Substitutions in an antibody Fv against a Citrus TF-B3 domain-containing protein

Starting design: VH: EVQLQQSGPELVKPGASVKISCKASGYTFTNSSIHWVKQSHGKSLEWVGYTDLEDESTGYNQKFKSKATLTLDNSSRTAYMELRSLTSEDSAVYYCVRMVMNKRGEFVFYWGQGTTLTVSS VL: DIKMTQSPSSMYASLGERVTITCKASQGIKDLVSWFQQKPGKSPKTLIYRADNLKDGVPSRFSGSGSGQDYSLTISSLEYEDMGIYYCLQLYSDTLTFGAGTKLELK

Target, possibly a single domain of the Citrus protein: MPERFKNKIEEMGGSKVVRVIQKQLFWCDTTNQNNRLSIPFKQIENNFLEPEEKQWVVDREKPMENVKLIEPCLNKVTEVTLKKWKMSSTTLNLITTWHKEVLCNAANQLQIGSTVQLYAFRLAHNNNELCFALVNLDLVN

The predicted pose of the binder on its target:
Amino acid sequence: MPERFKNKIEEMGGSKVVRVIQKQLFWCDTTNQNNRLSIPFKQIENNFLEPEEKQWVVDREKPMENVKLIEPCLNKVTEVTLKKWKMSSTTLNLITTWHKEVLCNAANQLQIGSTVQLYAFRLAHNNNELCFALVNLDLVN
Amino acid sequence: EVQLQQSGPELVKPGASVKISCKASGYTFTNSSIHWVKQSHGKSLEWVGYTDLEDESTGYNQKFKSKATLTLDNSSRTAYMELRSLTSEDSAVYYCVRMVMNKRGEFVFYWGQGTTLTVSS
Amino acid sequence: DIKMTQSPSSMYASLGERVTITCKASQGIKDLVSWFQQKPGKSPKTLIYRADNLKDGVPSRFSGSGSGQDYSLTISSLEYEDMGIYYCLQLYSDTLTFGAGTKLELK
């Protein structure tokens, strides 16, 4: 994780940072019609959900709304919705604001083929609130 | 090696429906989608829509949203396009096209052999 | 929808000639352009992805260039097997759109 992201997370009072996934953005991650970043279960590197959150999102398939996400540009924190899609394969997805606020934010320099890392962390002072940080590896410098 | 095998030619009456199949072979279905393309008069290409092979999400060209329905049977790796309320304007060659991103971030298209649809009274 | 204006619609060229085909997008598309070749009676095949990247196995006489709204496919020295129809495709918007095609015939 770049030092700038560590500093931003620390500034927010964040802890328990784990990498969720590294992936290249695909066509469906960039379309407005689907408006989602896909997190396939098979590609998840670390568990990042508390038992109650897993029951809510994974087992009961309910959305976790208003989850903070630090954008690749570092200057913007947006709120995304985390939701499971139940299809032939299972994915967690960042939806609702993904396309407009994150993908289309030119400062993030996100496009098809961009290699991104998604991190999860916790705000202990706010009931252990789940947050994300998205790093664009192709935005270095 | 990625191969797409489409169902055979169709001759149908106006007002009917038809379902064209596209069976995908190969191992990589992450970062992969099946698109459908209409070729009219041997030249004009129009994109109909797509289905993601991993999670079955779909998207449509608005022009075709009332005409086409895209589905996937993931157990058989077969994508389907149903065209309804057929008219002579729907007579064309229809391709399924697999969009694949490889580990180098290269977006490559693999085209099926085409399915000729003839709508005739 | 993003319109891809492809030029020329057809052309006649000699073996060994340099051939250039252009596509102009109605807005900037950030190099998200692919080029395809369709030989008579066959399905299209990918030549170029992301404006200027040659697909593996495509002869080096093919190249792509451009940025913003203006993109080109070049064949540096035309060969007999290069006959067919060439298309550009933009991948920038939710609705993929093709150029109208360029029919290339040998003189």

Numbering is sequential along each chain. Binder residues are marked VH or VL, and all others belong to the target. The structures and binding effects are computed, and none has been checked by experiment.

The starting Fv sits over target Phe26, Trp27 and Cys28, covering them mainly with its VH loops. CDR-H2 also offers acidic side chains to Arg36, while CDR-L3 lies along the loop from Thr31 to Gln33. Each variant is built on the incumbent, the best design so far, and compared with it.

1. VH D52M replaces a CDR-H2 aspartate that packs against Cys28 and forms a salt bridge with Arg36. Carrying it, the Fv is probably no different a binder, and the incumbent stays. Methionine keeps Cys28 and reaches Phe26, while other contacts shift. The added packing may offset the lost charge pair.

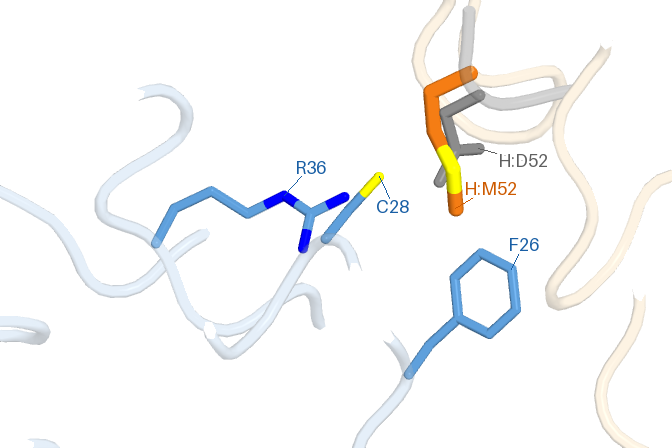
VH D52M near target Phe26, Cys28 and Arg36, with the old side chain gray, the new one orange and target residues blue. In every panel, a dashed line is a polar contact in that particular model; some don't hold up in repeat predictions, and the text doesn't count them.

2. VH G59V changes a CDR-H2 glycine that only grazes Gln33. The call: probably a far worse binder, so it is set aside. The variant cannot be placed reliably on the target. A branched side chain may crowd the spot where neighboring VH Tyr60 hydrogen-bonds to Gln33 through its backbone.

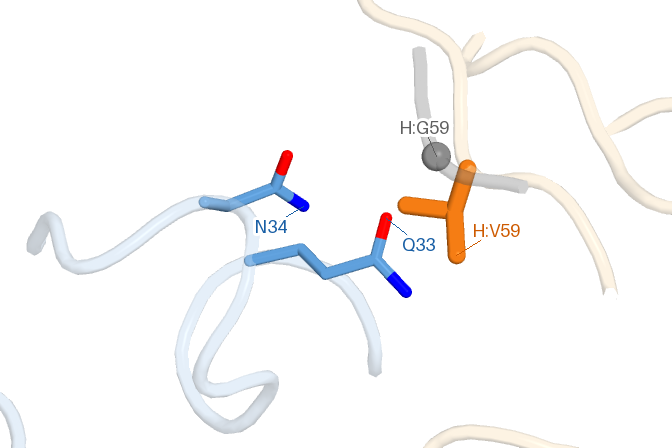
VH G59V with target Gln33 and Asn34.

3. VL D94N alters a CDR-L3 aspartate that rests on Thr31 and Asn32 and hydrogen-bonds to the backbone of Asn32 and Gln33. With it, the binder likely ranks far below the incumbent, and its binding mode becomes uncertain. Asparagine is similar in size but neutral, with a donor in place of an acceptor, which suggests this loop needs the carboxylate.

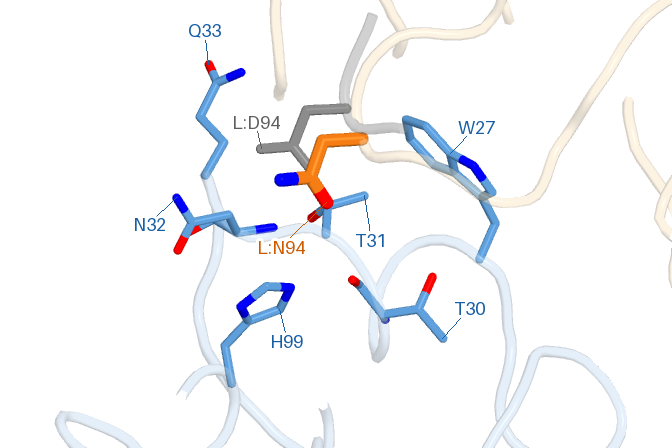
VL D94N with target Trp27 and the loop from Thr30 to Gln33.

4. VH G105T adds a side chain where CDR-H3 just brushes Gln24. It is likely neutral for binding and is not kept. Threonine settles against Gly113, apparently fitting without contributing much.

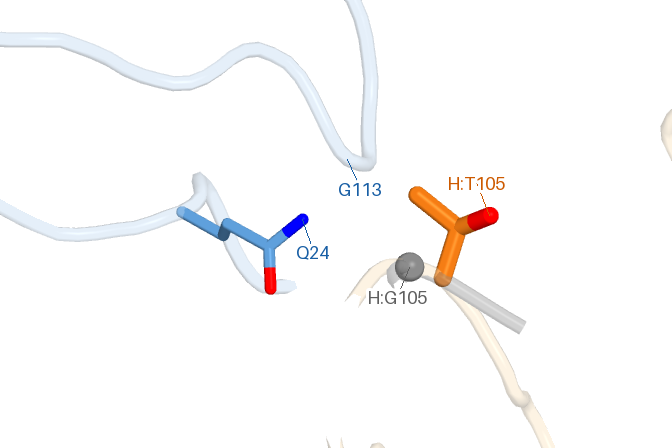
VH G105T with target Gln24 and Gly113.

5. VL K30L replaces a CDR-L1 lysine in marginal contact with Gln111. If it were made, binding would probably be compromised, so lysine stays. No dependable pose emerges, and so faint an original contact does not explain the loss.

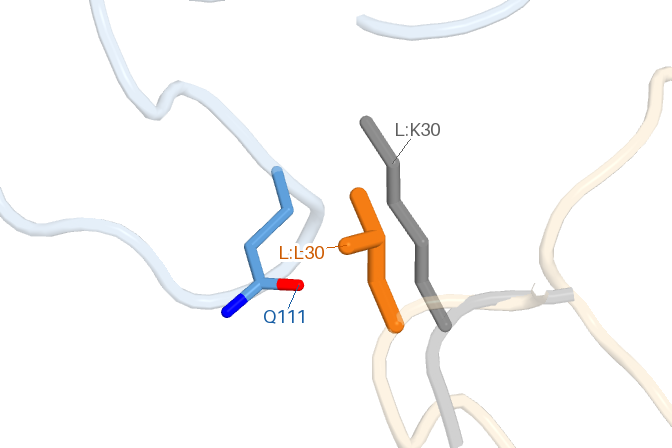
VL K30L with target Gln111.

6. VH D55E lengthens a CDR-H2 side chain that forms a salt bridge with Arg36. Bearing this substitution, the Fv is predicted to bind less strongly, and its placement is unresolved. Since the charge is unchanged, the shorter reach of aspartate may be what suits this site.

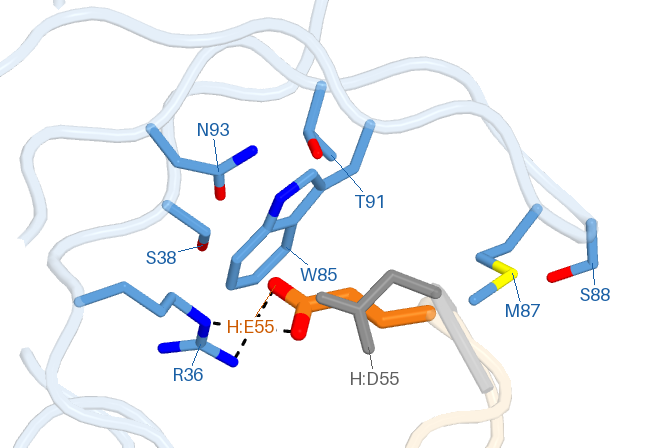
VH D55E with target Arg36, Trp85 and nearby residues.

7. VH S33F puts an aromatic ring in place of a CDR-H1 serine that packs against Phe26. Carrying it, the Fv is probably a far weaker binder than the incumbent. No convincing complex forms, plausibly because the ring needs space that Phe26 occupies.

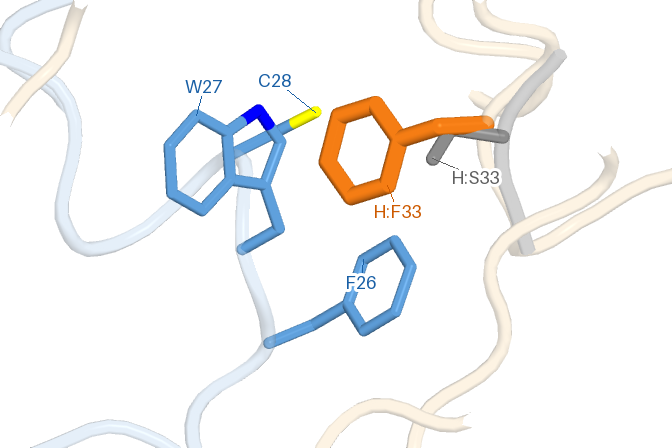
VH S33F laid onto the earlier design's pose, with target Phe26, Trp27 and Cys28.

8. VH E56G removes a CDR-H2 side chain that hydrogen-bonds to Ser88. The call: probably a neutral change, leaving the incumbent in place. Glycine makes no persistent contact, so the hydrogen bond seems to be worth little.

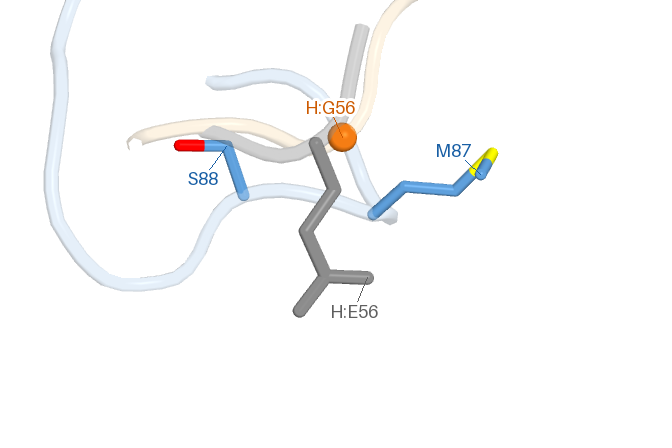
VH E56G with target Met87 and Ser88.

9. VH S33V swaps the serine against Phe26 for a branched, nonpolar residue. With it, the binder likely ranks alongside the incumbent, which is retained. Valine still meets Phe26, and VH Phe107 picks up Trp27. There appears to be room for modest bulk here, but no net reward.

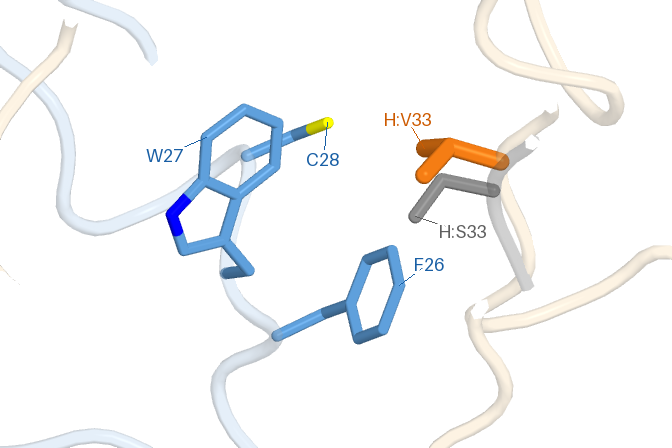
VH S33V with target Phe26, Trp27 and Cys28.

10. VH F107L replaces a CDR-H3 ring lying against Phe26 and Ile112. It is likely beneficial for binding, and the variant becomes the incumbent. Leucine keeps both partners and adds Trp27, while the VL Leu91 backbone gains a hydrogen bond to Trp27. A smaller, more flexible hydrophobe may fit between these residues better than a flat ring.

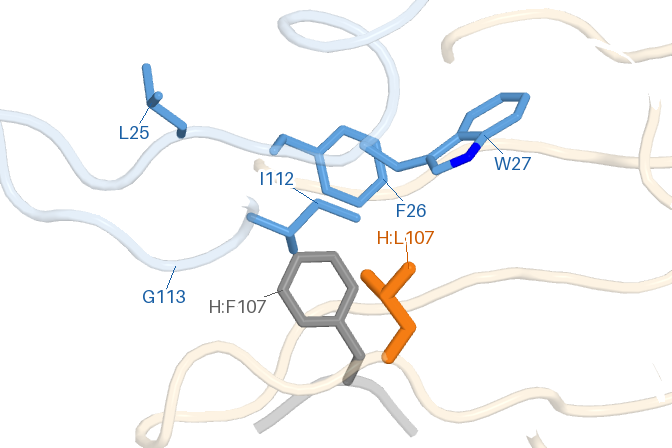
VH F107L with target Phe26, Trp27 and Ile112.

11. VH S33A strips the hydroxyl from the serine touching Phe26, now with VH Leu107 present. If it were made, binding would probably be improved, and it is carried forward. Alanine holds the Phe26 contact, and VH Tyr50 gains a hydrogen bond to Thr31. Taken with valine and phenylalanine, this suggests a tight site best served by a very small nonpolar group.

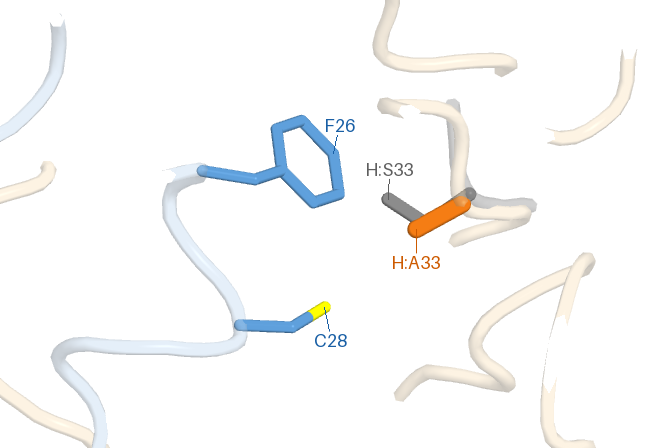
VH S33A with target Phe26 and Cys28.

12. VH Y50L replaces a CDR-H2 tyrosine that packs against Trp27 and Cys28 and hydrogen-bonds to Thr31 and Asn34. Bearing it, the Fv is expected to bind less strongly, so tyrosine stays. Leucine keeps only Trp27. Its neighbors find some new contacts, but VH His35 leaves Trp27 and VH Asp52 loses Cys28 and Arg36. The ring and hydroxyl seem to organize this patch.

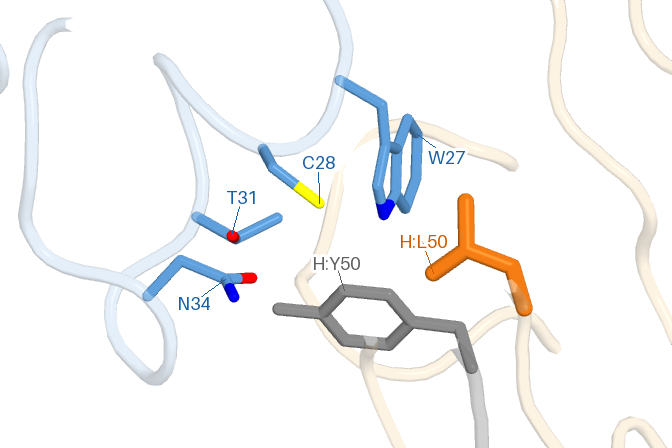
VH Y50L with target Trp27, Cys28, Thr31 and Asn34.

13. VH E56V changes the glutamate that now touches Met87 and hydrogen-bonds to Ser88 and its backbone. Carrying it, the Fv is probably no different a binder, and the incumbent stands. Valine finds no lasting partner, and hydrogen bonds from VH Glu54 to Ser89 and VH Asn74 to Ser88 also disappear. As with glycine, this edge looks dispensable.

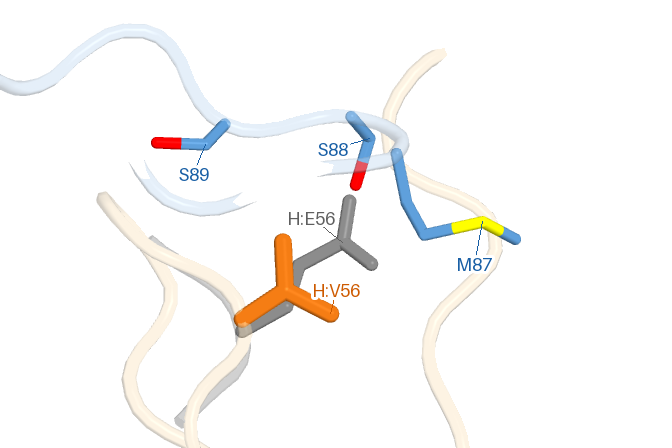
VH E56V with target Met87, Ser88 and Ser89.

14. VH M101Q replaces a CDR-H3 methionine lying along Gln24, Leu25 and Phe26. The call: probably a better binder, and the new incumbent. Glutamine stays against Phe26 and hydrogen-bonds to the Leu25 backbone, although the VH Glu54 bond to Ser89 is lost. Its amide likely satisfies a backbone group that methionine could only cover.

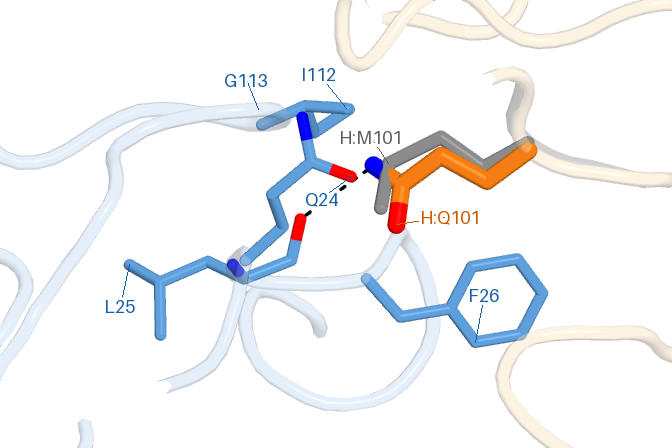
VH M101Q with target Gln24, Leu25 and Phe26.

15. VH N31E changes a CDR-H1 asparagine that hydrogen-bonds to the Gln24 backbone and packs against Phe26. With it, the binder likely ranks below the incumbent, and it is dropped. Glutamate only skims both residues. It is longer and lacks the amide donor, either of which could spoil the fit.

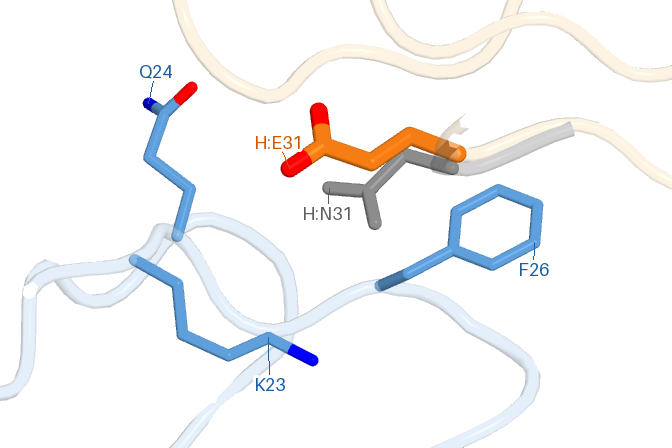
VH N31E with target Lys23, Gln24 and Phe26.

16. VH G105I enlarges the glycine now lightly touching Gln24, Ile112 and Gly113. It is likely detrimental to binding and is not kept. Isoleucine gains no firm contact, and VH Leu107 comes away from Phe26 and Trp27. Threonine was tolerated in an earlier background, so the greater bulk may displace CDR-H3.

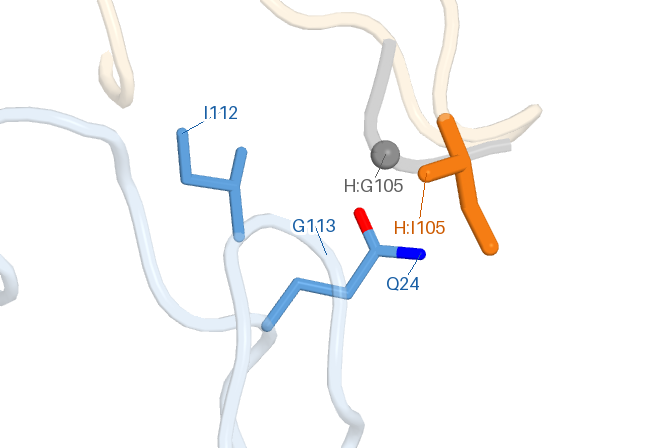
VH G105I with target Gln24, Ile112 and Gly113.

The best design combines VH F107L, S33A and M101Q. It has a confidently modeled interface and is predicted to bind far better than the start.

Final design: VH: EVQLQQSGPELVKPGASVKISCKASGYTFTNSAIHWVKQSHGKSLEWVGYTDLEDESTGYNQKFKSKATLTLDNSSRTAYMELRSLTSEDSAVYYCVRMVQNKRGELVFYWGQGTTLTVSS VL: DIKMTQSPSSMYASLGERVTITCKASQGIKDLVSWFQQKPGKSPKTLIYRADNLKDGVPSRFSGSGSGQDYSLTISSLEYEDMGIYYCLQLYSDTLTFGAGTKLELK

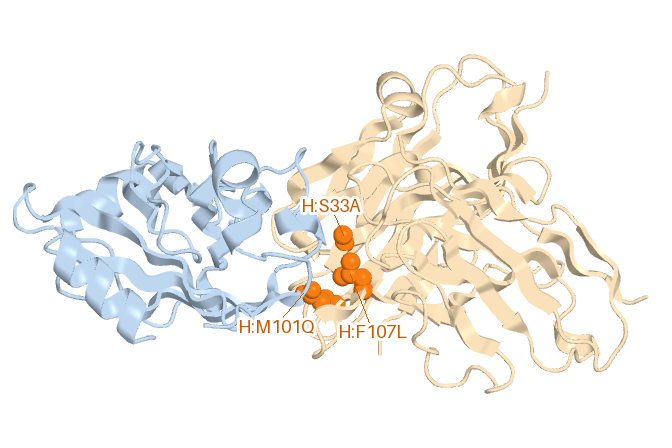
The final complex, with the target pale blue, the binder pale orange and side chains that differ from the start as orange spheres.

The predictions favor close, uncrowded packing around target Phe26 and Trp27: a tiny nonpolar side chain at VH 33, leucine at VH 107 reaching to Ile112, and tyrosine at VH 50 spanning Trp27, Cys28 and Asn34. Around that core they favor polar groups matched to the target backbone, namely glutamine at VH 101 for Leu25, asparagine at VH 31 for Gln24, and aspartate at VL 94 for Asn32 and Gln33. Arg36 appears best met by a short acid at VH 55, while VH 52 and VH 56 allow some freedom.

The changes to avoid, by these predictions, are bulk at VH 33, 59 or 105, a leucine at VH 50 or VL 30, glutamate at VH 31 or 55, and loss of the charge at VL 94.